# Reading a Two-Helix Interface on a DUF1330 Domain Protein

A binder for this target has to solve two chemical problems at once. The site offers a greasy patch, where a binder can bury oily side chains, but the patch is ringed by polar and charged groups that penalize a careless neighbor. Each binder position therefore asks its own question: oil, charge, hydrogen bond, or simply something small?

The target is a DUF1330 domain-containing protein from Desulfobacterales. Everything here is computed, not measured: a structure prediction model supplies the shapes, and its view of each variant's interface supplies the outcomes.

Target sequence: MAFIEPTGRQLKKLSEMKHEGPIVMVNLLKLKKGGGQESYAKYSDASLKIVQKIGGRVIYFGKYMMPVIGDGDWDGVLLVEYPSIEAFFEMVNSPEYKATVHHRSEALEDSRLWATRPIA

Starting binder: SDNSSIPQFARKVLRNVPYVIKELDDDDQKKVKKLTKKAKKLLKDAGDEKNQDKLSKILSKFIFIFL

In silico complex, binder last:
């Protein structure tokens, strides 16, 4: 089963979470063959500026190699820090983001997006 | 600012390019070398908004090539 877009339930749950300070979003990405790279690049061309505008930053970008323990079949990993949960929602609710997010959905065969509380 | 997220991301990519470029085919190696030269020049004035716009496009091309 593929997971591309967040559900309204999960977004509501995140918005109600009592957390102050930064969050780090863990993105696991599996691109569609035949155009996934191009679509994701279009998304990143717009989204990197939006991330910067709301005070976020890409803290890690890695090309997936292999699962050393367990399983997995990915293309890449992005860690994106946001200064708060509210900053993340400012981005996802913005007209600029809404205009580009379809490029992300079109790019992905599968994905994970995990909200985390950074300790270090 | 020269410490905003786009210049910081670009610096991290450039730091790792020497270790990953050999995994690419010849055409992509040429593209990465060219993009690297452009990015280094733009980073000399990384606080400039036009330079950050150009860096953002370069980063998207790195994402395309490496992802």
């Amino acid at each position: 089963m593929a997971f591309i877009e967040p559900t309204g339930r999960q977004l509501k749950k995140l918005s109600e979470m009592k957390h102050e300070g930064p969050i780090v979003m863990v993105n696991l990405l599996k691109l569609k063959k035949g155009g996934g790279q191009e679509s994701y690049a279009k998304y990143s061309d717009a989204s990197l500026k939006i991330v910067q505008k709301i005070g976020g930053r890409v803290i890690y970008f890695g090309k997936y190699m292999m699962p050393v323990i367990g399983d997995g079949d990915w293309d890449g990993v992005l860690l994106v820090e946001y200064p708060s949960i509210e900053a993340f929602f400012e981005m996802v609710n913005s007209p600029e983001y809404k205009a580009t997010v379809h490029h992300r959905s079109e790019a992905l065969e599968d994905s994970r997006l995990w909200a985390t509380r950074p300790i270090a | 600012s020269d410490n905003s997220s786009i210049p910081q991301f670009a610096r991290k990519v450039l730091r790792n390019v020497p270790y990953v470029i050999k995994e690419l085919d010849d055409d992509d190696q040429k593209k990465v070398k060219k993009l690297t030269k452009k990015a280094k020049k733009l980073l000399k004035d990384a606080g400039d908004e036009k330079n950050q716009d150009k860096l953002s496009k370069i980063l998207s091309k790195f994402i395309f090539i490496f992802l």

On the target, L48, V58, F61, Y40, L31 and L78 supply most of the grease. Around them sit Q37, E38, S44, D45, K49, Q52, R57 and K63. The binder is a 67-residue bundle of three helices, and it meets the target with helix 1, helix 3 and the chain end. In the starting design, binder F9 and I63 cover the oily patch, while S5, K57 and S60 handle polar neighbors.

The starting design is the first parent sequence. Each mutant below alters the current parent, and it replaces that parent only if it is predicted to be better.

## F9R/D53E/S60M/F66M

In the parent sequence, F9 on helix 1 rests against target L48, V58 and F61. On helix 3, D53 lies just within reach of K49, S60 hydrogen-bonds to S44 and the backbone of D45, and F66 lies against F61 while its own backbone bonds to K63. Would you expect F9R/D53E/S60M/F66M to help this binder engage the target?

Prediction: No, it should hinder engagement severely. The model finds no arrangement it trusts, so there are no new contacts to read. A likely contributor is F9R, which puts a positive charge where an aromatic ring met oily residues, but four mutations arrive together and none can be singled out. The parent sequence stays.

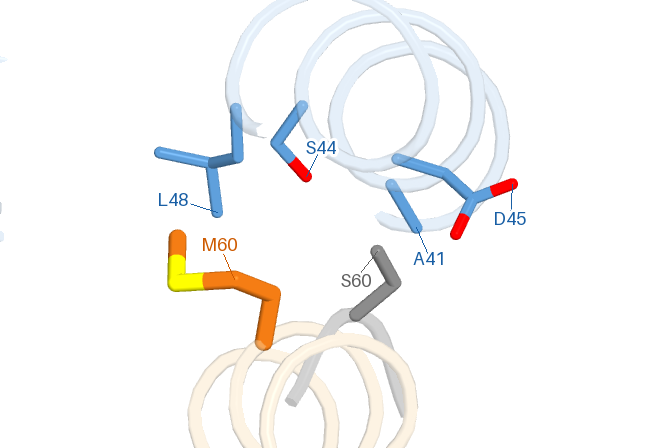
Close-up of S60M with target residues A41, S44, D45 and L48; the old side chain is gray, the new one orange and the target's residues blue. Throughout, dashed lines are the polar contacts of just the one model drawn; a bond that most other predictions lack is treated as absent in the text.

## S5A/S56F

S5 opens helix 1 with hydrogen bonds to target Q52 and to the backbone of G56, and it touches R57. S56, on helix 3, rests on K49. Would the S5A/S56F variant be preferred over the parent sequence for engaging the target?

Prediction: No, the parent sequence binds better. The binder shifts on the target. F56 now covers L48, K49 and Q52, but A5 keeps only a faint touch on R57, and S4 loses its contacts with Q52. Perhaps the bulky ring at 56 forces the shift, though the pair cannot be separated here. The parent is unchanged.

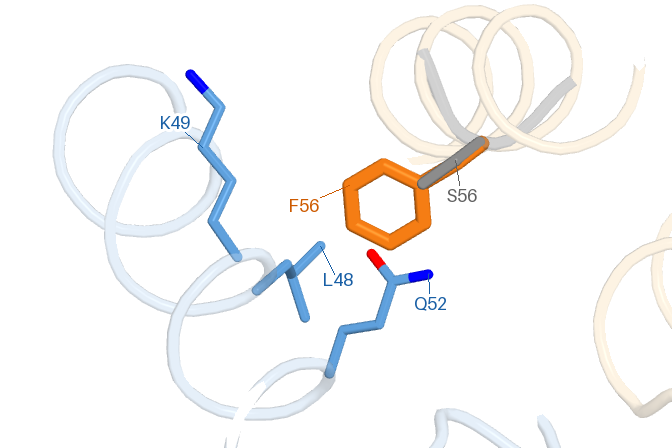
Close-up of S56F, with the old binder laid onto the new pose and target residues L48, K49 and Q52 drawn.

## S5A/V13I

S5A returns with a different partner. S5 still holds its hydrogen bonds to Q52 and G56, while V13, further along helix 1, has no lasting contact with the target. Would the S5A/V13I mutant be a stronger or a weaker candidate for binding the target?

Prediction: Stronger, it seems. A5 loses the side-chain hydrogen bonds but keeps its backbone bond to Q52 and lies against Q52 and R57. I13 grazes F61, I6 adds L48, and S56 gains a hydrogen bond to D45. The larger oily side chain at 13 may help slightly, but the contacts do not say which mutation matters. This mutant becomes the parent sequence.

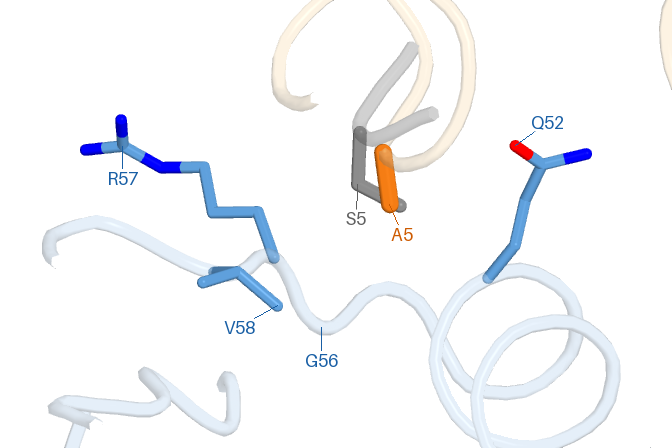
Close-up of S5A with target residues Q52, G56, R57 and V58.

## Q52G/I63L

Both positions lie on helix 3. Binder Q52 hydrogen-bonds to the target residue that happens to share its name and number, Q52. I63 nestles against Y40 and F61. Would you expect Q52G/I63L to help this binder engage the target?

Prediction: No, it should hinder engagement by a wide margin. No reliable placement emerges, so the new contacts are unknown. Glycine has no side chain with which to replace glutamine's hydrogen bond, which may contribute; leucine is as oily as isoleucine and no larger, so its share is harder to judge. The S5A/V13I design remains the parent.

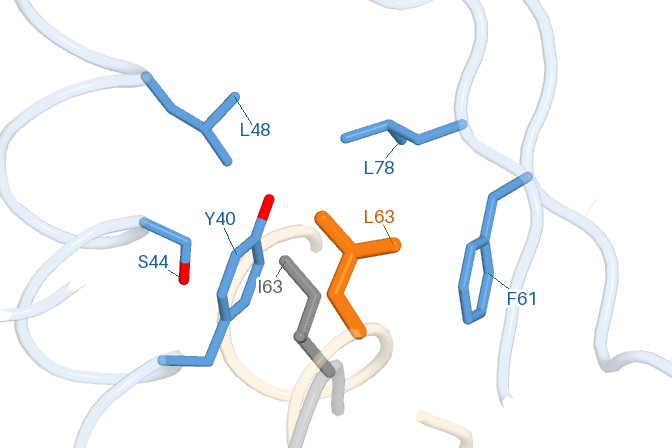
Close-up of I63L with target residues Y40, S44, L48, F61 and L78.

## F9V/K57Q/I63V/F64L

Three oily residues shrink and one charge disappears. F9 covers L48, V58 and F61; I63 covers Y40 and F61; F64 lies on Q37, E38 and A41, with a backbone bond to Q37. K57 forms a salt bridge with D45, although K49, also positive, is close. Would the F9V/K57Q/I63V/F64L variant be preferred over the parent sequence?

Prediction: No, the parent sequence binds better. V9 no longer reaches F61, V63 loses Y40, L64 loses A41, and Q57 only brushes D45. Smaller side chains cover less of the greasy surface, which is a plausible reason, but the lost charge pair is tangled up with it. The parent stays in place.

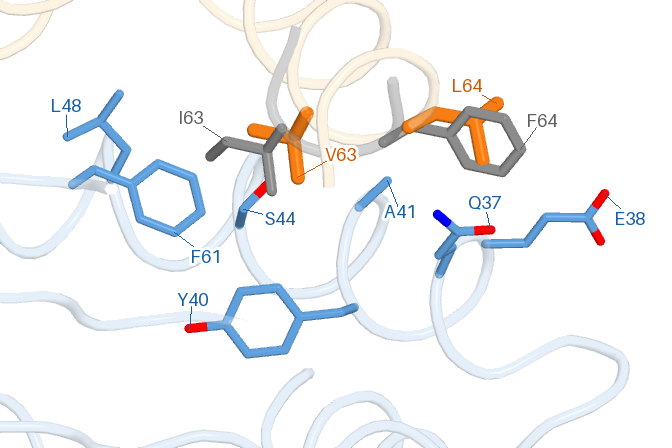
Close-up of F64L and I63V with target residues Q37, E38, Y40, A41, S44, L48 and F61.

## S4G/D28N/S60G/F64E

S4 hydrogen-bonds to Q52 from the loop before helix 1. D28, on helix 2, touches nothing on the target. S60 rests on A41 and D45, and F64 still lies on Q37, E38 and A41. Would the S4G/D28N/S60G/F64E mutant be a stronger or a weaker candidate for binding the target?

Prediction: Neither; it seems equivalent. G4 and G60 leave only traces of contact. E64 still rests on Q37 and E38, even though E38 is also negative. K57 loses its salt bridge with D45 while D53 gains one with K49, so one charge pair may roughly offset the other. With no gain predicted, the parent is kept.

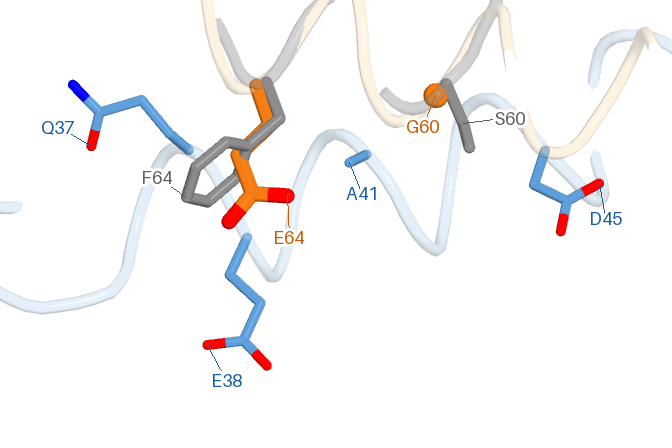
Close-up of F64E and S60G with target residues Q37, E38, A41 and D45.

## S1N/S4G/L59A/F64E

S4G and F64E appear again, now beside S1N, at a loop position that makes no contact, and L59A. L59, on helix 3, rests on L48. Would you expect S1N/S4G/L59A/F64E to help this binder engage the target?

Prediction: Yes, it should help. E64 lies on Q37, E38 and A41, much as F64 did. A59 retains just a trace of contact with L48. Elsewhere, D53 forms a salt bridge with K49, and S60 bonds to the backbone of D45. That new pairing of opposite charges may help, but it also appears in the previous mutant, so it cannot be the whole explanation. This mutant becomes the parent sequence.

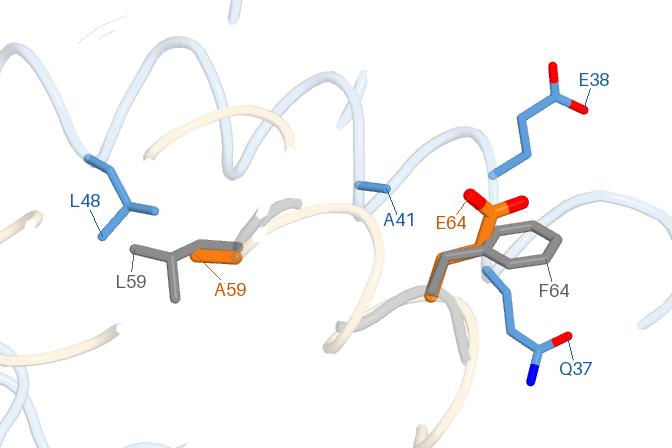
Close-up of F64E and L59A with target residues Q37, E38, A41 and L48.

## A5K/L67K

A5 now lies against Q52 and bonds to it through its backbone. L67, at the chain end, rests on L31, F61 and D75, and its backbone bonds to K63. Would the A5K/L67K variant be preferred over the parent sequence for engaging the target?

Prediction: No, the parent sequence binds much better. The model cannot place the mutant convincingly. At 67, lysine would bring a charge to oily L31 and F61, a likely cost, but the two lysines are never tested apart. The parent carries on.

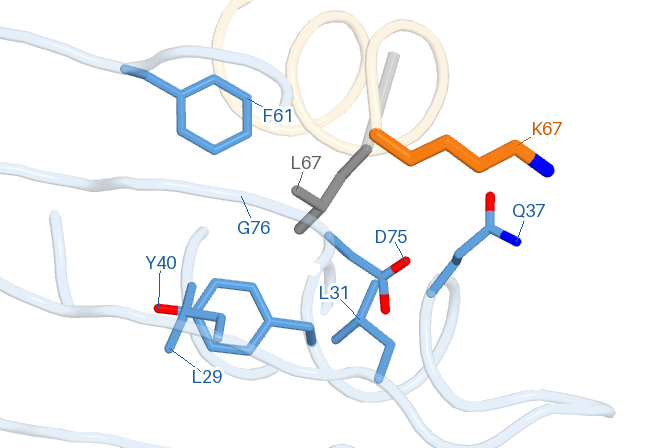
Close-up of L67K with target residues L29, L31, Q37, Y40, F61, D75 and G76.

## D2K/K22H/K38E/F62M

None of these four positions touches the target: D2 is in the first loop, K22 on helix 1, K38 on helix 2 and F62 on helix 3. Would the D2K/K22H/K38E/F62M mutant be a stronger or a weaker candidate for binding the target?

Prediction: Stronger, it seems. The new residues do not touch the target either. The one visible gain is a hydrogen bond from the unmutated S60 to S44. The contacts do not really explain the improvement, and the mutations may act through the binder itself. This mutant becomes the parent sequence.

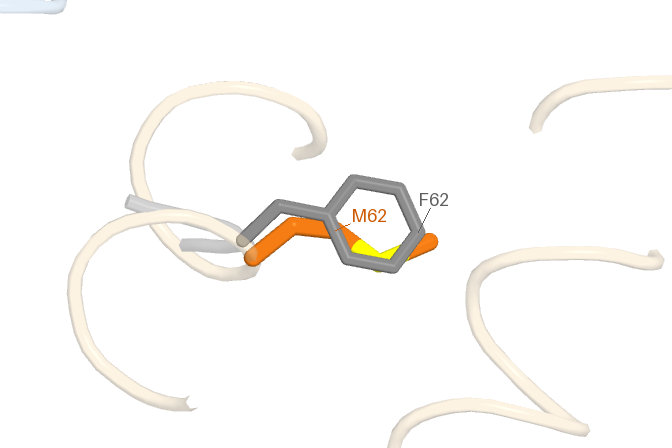
Close-up of F62M, with no target residue close enough to be drawn.

## E64M/L67S

E64 lies on Q37, E38 and A41, with its negative charge near that of E38. L67 covers L31 and F61 and bonds to K63 through its backbone. Would you expect E64M/L67S to help this binder engage the target?

Prediction: No, it should hinder engagement. M64 holds the same three neighbors and adds a backbone bond to Q37, so its contacts look healthy. S67, however, only skims L31, F61 and the residues around them, and F66 loses its backbone bond to K63. A small polar serine is a poor match for an oily patch, which may explain the loss, though E64M is not cleared. The parent stands.

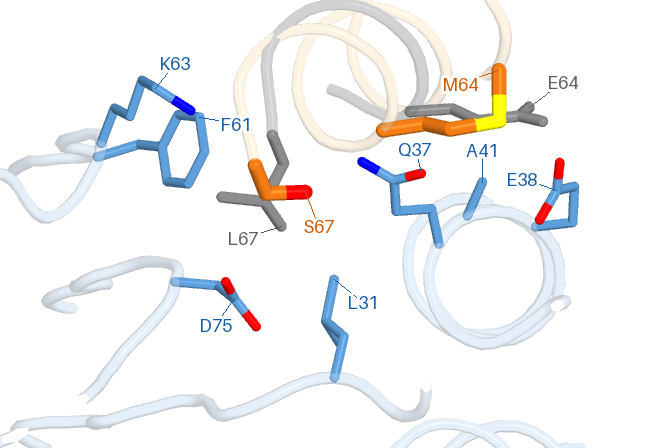
Close-up of L67S and E64M with target residues L31, Q37, E38, A41, F61, K63 and D75.

## A5V/K12G/D53Y/F66H

A5 lies on Q52 and bonds to it through its backbone, K12 skims V58 and I59, D53 pairs with K49, and F66 bonds to K63 through its backbone. Would the A5V/K12G/D53Y/F66H variant be preferred over the parent sequence?

Prediction: No, the parent sequence binds far better. Again the model reaches no dependable arrangement. Four contacting positions change at once, so the result cannot be traced to any one of them. The parent is retained.

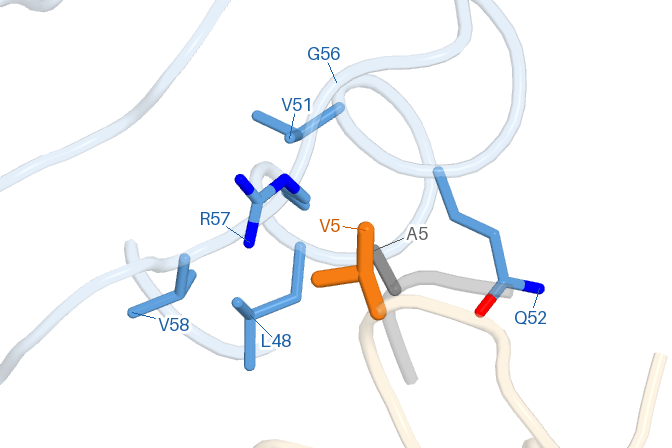
Close-up of A5V with target residues L48, V51, Q52, G56, R57 and V58.

## G4S/A5S/F9L/L55I

Two of these mutations restore the starting design's serines. G4 grazes Q52, A5 bonds to Q52 through its backbone, F9 covers L48, V58 and F61, and L55 on helix 3 touches nothing on the target. Would the G4S/A5S/F9L/L55I mutant be a stronger or a weaker candidate for binding the target?

Prediction: Weaker, it seems, and by a large margin. Yet S4 and S5 recover their hydrogen bonds, S5 reaching Q52 and the backbone of G56. Meanwhile L9 loses F61, and S56 loses its bonds to D45. Replacing the aromatic ring at 9 may matter, but the set is not separated. More hydrogen bonds, evidently, do not guarantee a better prediction. The parent does not change.

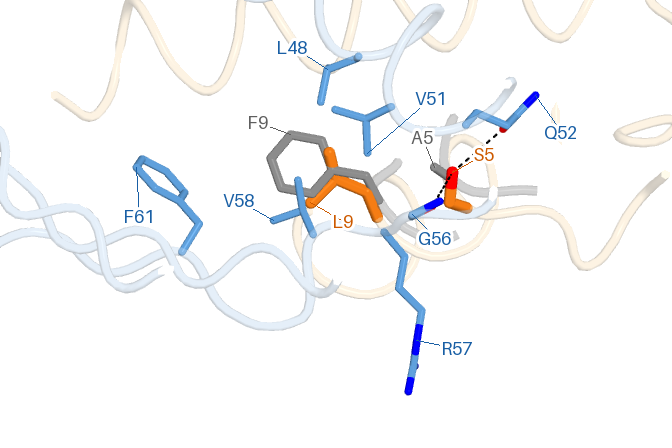
Close-up of A5S and F9L with target residues L48, V51, Q52, G56, R57, V58 and F61.

## N16R/I63M

N16, on helix 1, is clear of the target. I63 rests on F61 alone in the current parent. Would you expect N16R/I63M to help this binder engage the target?

Prediction: Yes, it should help. M63 reaches Y40, F61 and L78, while R16 still touches nothing. K12 also settles against I59, and S60 against S44. Methionine is long, flexible and oily, which probably suits this greasy pocket, although N16R cannot be ruled out as a contributor. This mutant becomes the parent sequence.

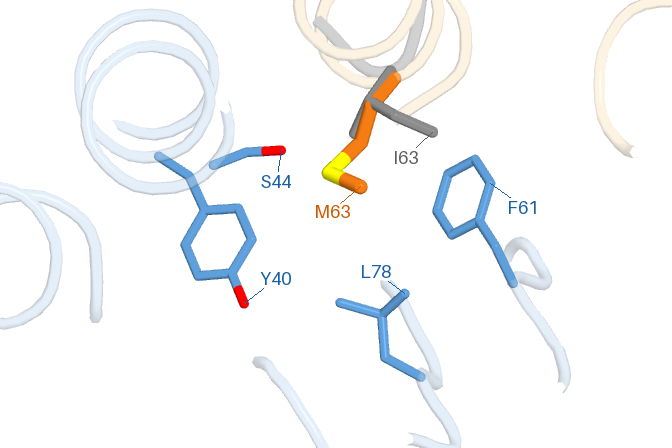
Close-up of I63M with target residues Y40, S44, F61 and L78.

## D53K/E64Q

D53 forms a salt bridge with K49. E64 lies on Q37, E38 and A41, with E38's matching charge nearby. Would the D53K/E64Q variant be preferred over the parent sequence for engaging the target?

Prediction: No; neither binds better. K53 gives up the salt bridge and lightly touches D45 instead, while Q64 keeps all three neighbors. Glutamine is nearly the same size as glutamate and removes the clash of charges, which may balance the lost pair. With no predicted advantage, the parent remains.

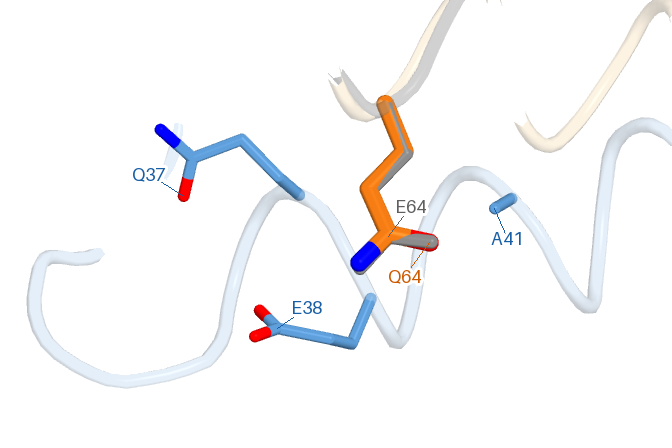
Close-up of E64Q with target residues Q37, E38 and A41.

## Q52R/S60A

Binder Q52 hydrogen-bonds to target Q52. S60 touches A41, S44 and D45, bonding to S44 and to the backbone of D45. Would the Q52R/S60A mutant be a stronger or a weaker candidate for binding the target?

Prediction: Weaker, it seems. R52 merely brushes target Q52. A60 still rests on A41 and D45 but makes no hydrogen bonds, and the D53–K49 salt bridge disappears. Alanine has no polar group to replace serine's, a plausible part of the loss. The parent is unchanged.

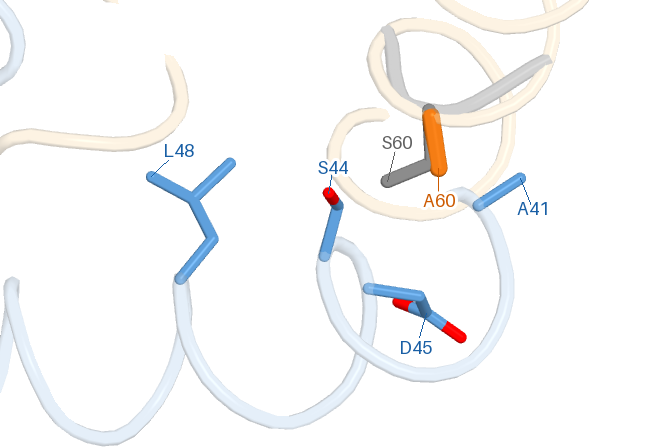
Close-up of S60A with target residues A41, S44, D45 and L48.

## Q8L/F9I/S60T/L67T

Q8, on helix 1, lightly touches R57. F9 covers L48, V58 and F61, S60 bonds to S44 and D45, and L67 covers L31 and F61. Would you expect Q8L/F9I/S60T/L67T to help this binder engage the target?

Prediction: No, it should hinder engagement strongly. No trustworthy placement appears. Swapping leucine for smaller, more polar threonine at 67 probably weakens the oily contact, but three other mutations share the responsibility. The parent holds.

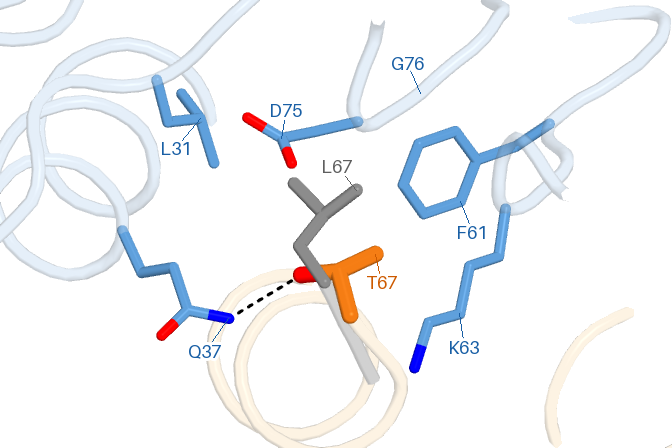
Close-up of L67T with target residues L31, Q37, F61, K63, D75 and G76.

## Q8L/S60G

Here Q8L and position 60 are tried without the other two changes. Q8 touches R57 lightly, and S60 keeps its bonds to S44 and D45. Would the Q8L/S60G variant be preferred over the parent sequence?

Prediction: No, the parent sequence binds better. L8 loses its touch on R57, and G60 barely meets A41. F9 also loses L48, and E64 loses A41. Glycine offers no side chain for hydrogen bonding, a reasonable suspect, but S60G also appears in an earlier mutant that comes out level. The parent stays.

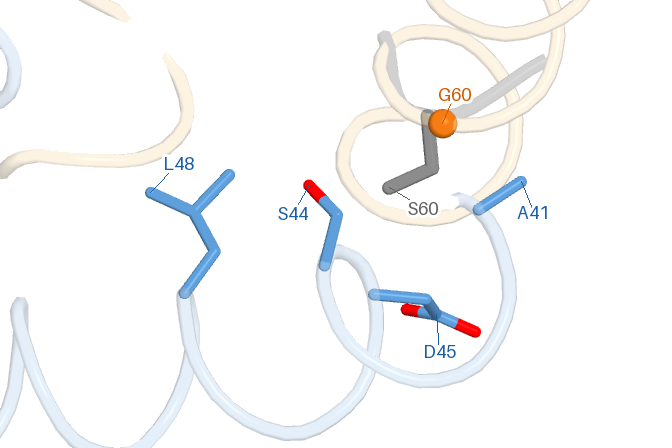
Close-up of S60G with target residues A41, S44, D45 and L48.

## A5S/K12R/Q52R/S60G

A5 and binder Q52 both bond to target Q52, A5 through its backbone. K12 rests on I59 and bonds to its backbone, and S60 bonds to S44 and D45. Would the A5S/K12R/Q52R/S60G mutant be a stronger or a weaker candidate for binding the target?

Prediction: Weaker, it seems, and greatly so. S5 gains a hydrogen bond to the backbone of G56, and R12 keeps its bond to I59. But R52 and G60 make only slight contact, and the D53–K49 salt bridge is lost. Losing serine's polar group at 60 may contribute, with no mutation isolated. The parent is kept.

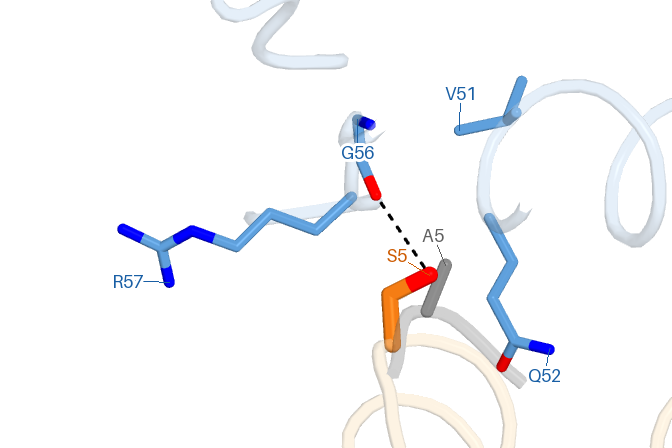
Close-up of A5S with target residues V51, Q52, G56 and R57.

## K57R/E64D

Both mutations preserve charge. K57 pairs with D45 while sitting near K49, and E64 lies on Q37, E38 and A41. Would you expect K57R/E64D to help this binder engage the target?

Prediction: No, it should hinder engagement. R57 still lies on D45 but no longer forms the salt bridge. D64 gains a backbone bond to Q37 yet loses E38 and A41, and F9 loses L48. Aspartate is shorter than glutamate, which probably explains its reduced reach. The parent sequence, last updated by N16R/I63M, is therefore the overall best.

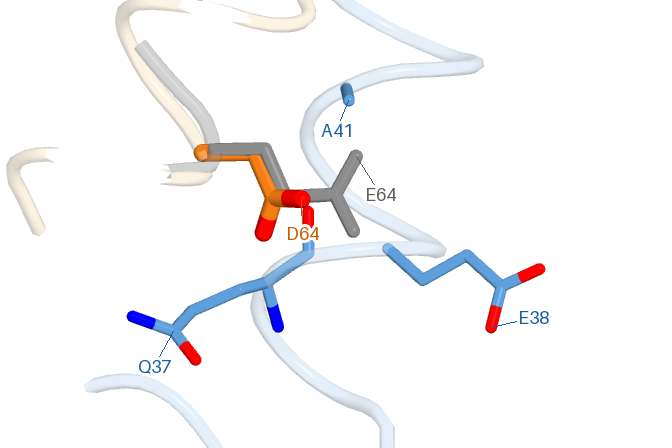
Close-up of E64D with target residues Q37, E38 and A41.

## What this target wants from a binder

The best design is predicted to be far better than the starting one.

Final binder: NKNGAIPQFARKILRRVPYVIHELDDDDQKKVKKLTKEAKKLLKDAGDEKNQDKLSKIASKMMEIFL

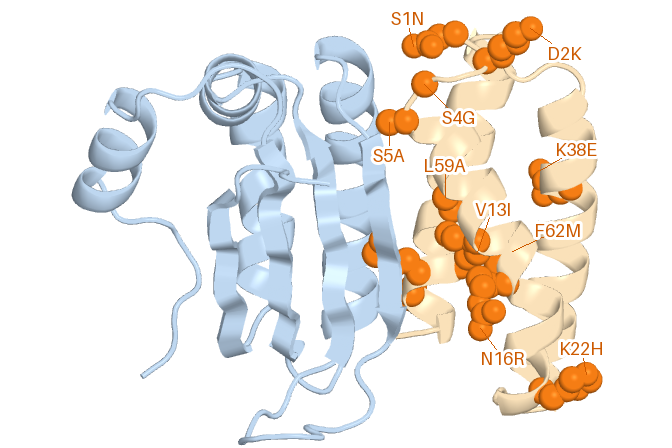
The whole final complex, with the target pale blue, the binder pale orange and the side chains that differ from the start shown as orange spheres.

The predictions favor oily side chains over the target's greasy patch. At binder position 9, phenylalanine covers L48, V58 and F61, and every mutant that replaces it, with arginine, valine, leucine or isoleucine, does worse. At 63, methionine reaches Y40, F61 and L78 in a better mutant, whereas leucine and valine appear only in worse ones. At 67, keep leucine against L31 and F61: lysine, serine and threonine all arrive in losing sets. Because all these changes come with company, they are strong hints, not proofs.

The polar rim calls for fitted partners. Lysine at 57 pairs with D45, and neither glutamine nor arginine appears in a mutant that matches it. Glutamine at 52 bonds to target Q52, while glycine and arginine accompany losses. Serine at 60 serves S44 and D45; methionine, alanine and threonine accompany losses, and glycine does no better than a tie. Position 53 is less clear: aspartate pairs with K49, yet lysine there comes out level.

Position 5 seems to want something small. Alanine is in the best design, while lysine and valine accompany large losses. Serine makes more hydrogen bonds but fares badly both times it returns, always alongside other mutations. At 64, glutamate works despite E38's matching charge, and glutamine looks equivalent; leucine, methionine and aspartate appear in weaker mutants.

So the predictions advise filling the greasy patch, matching charges at the rim, and not counting hydrogen bonds as though each were a gain. They also advise humility: one clear improvement comes from four residues that never touch the target, and the contacts cannot say why.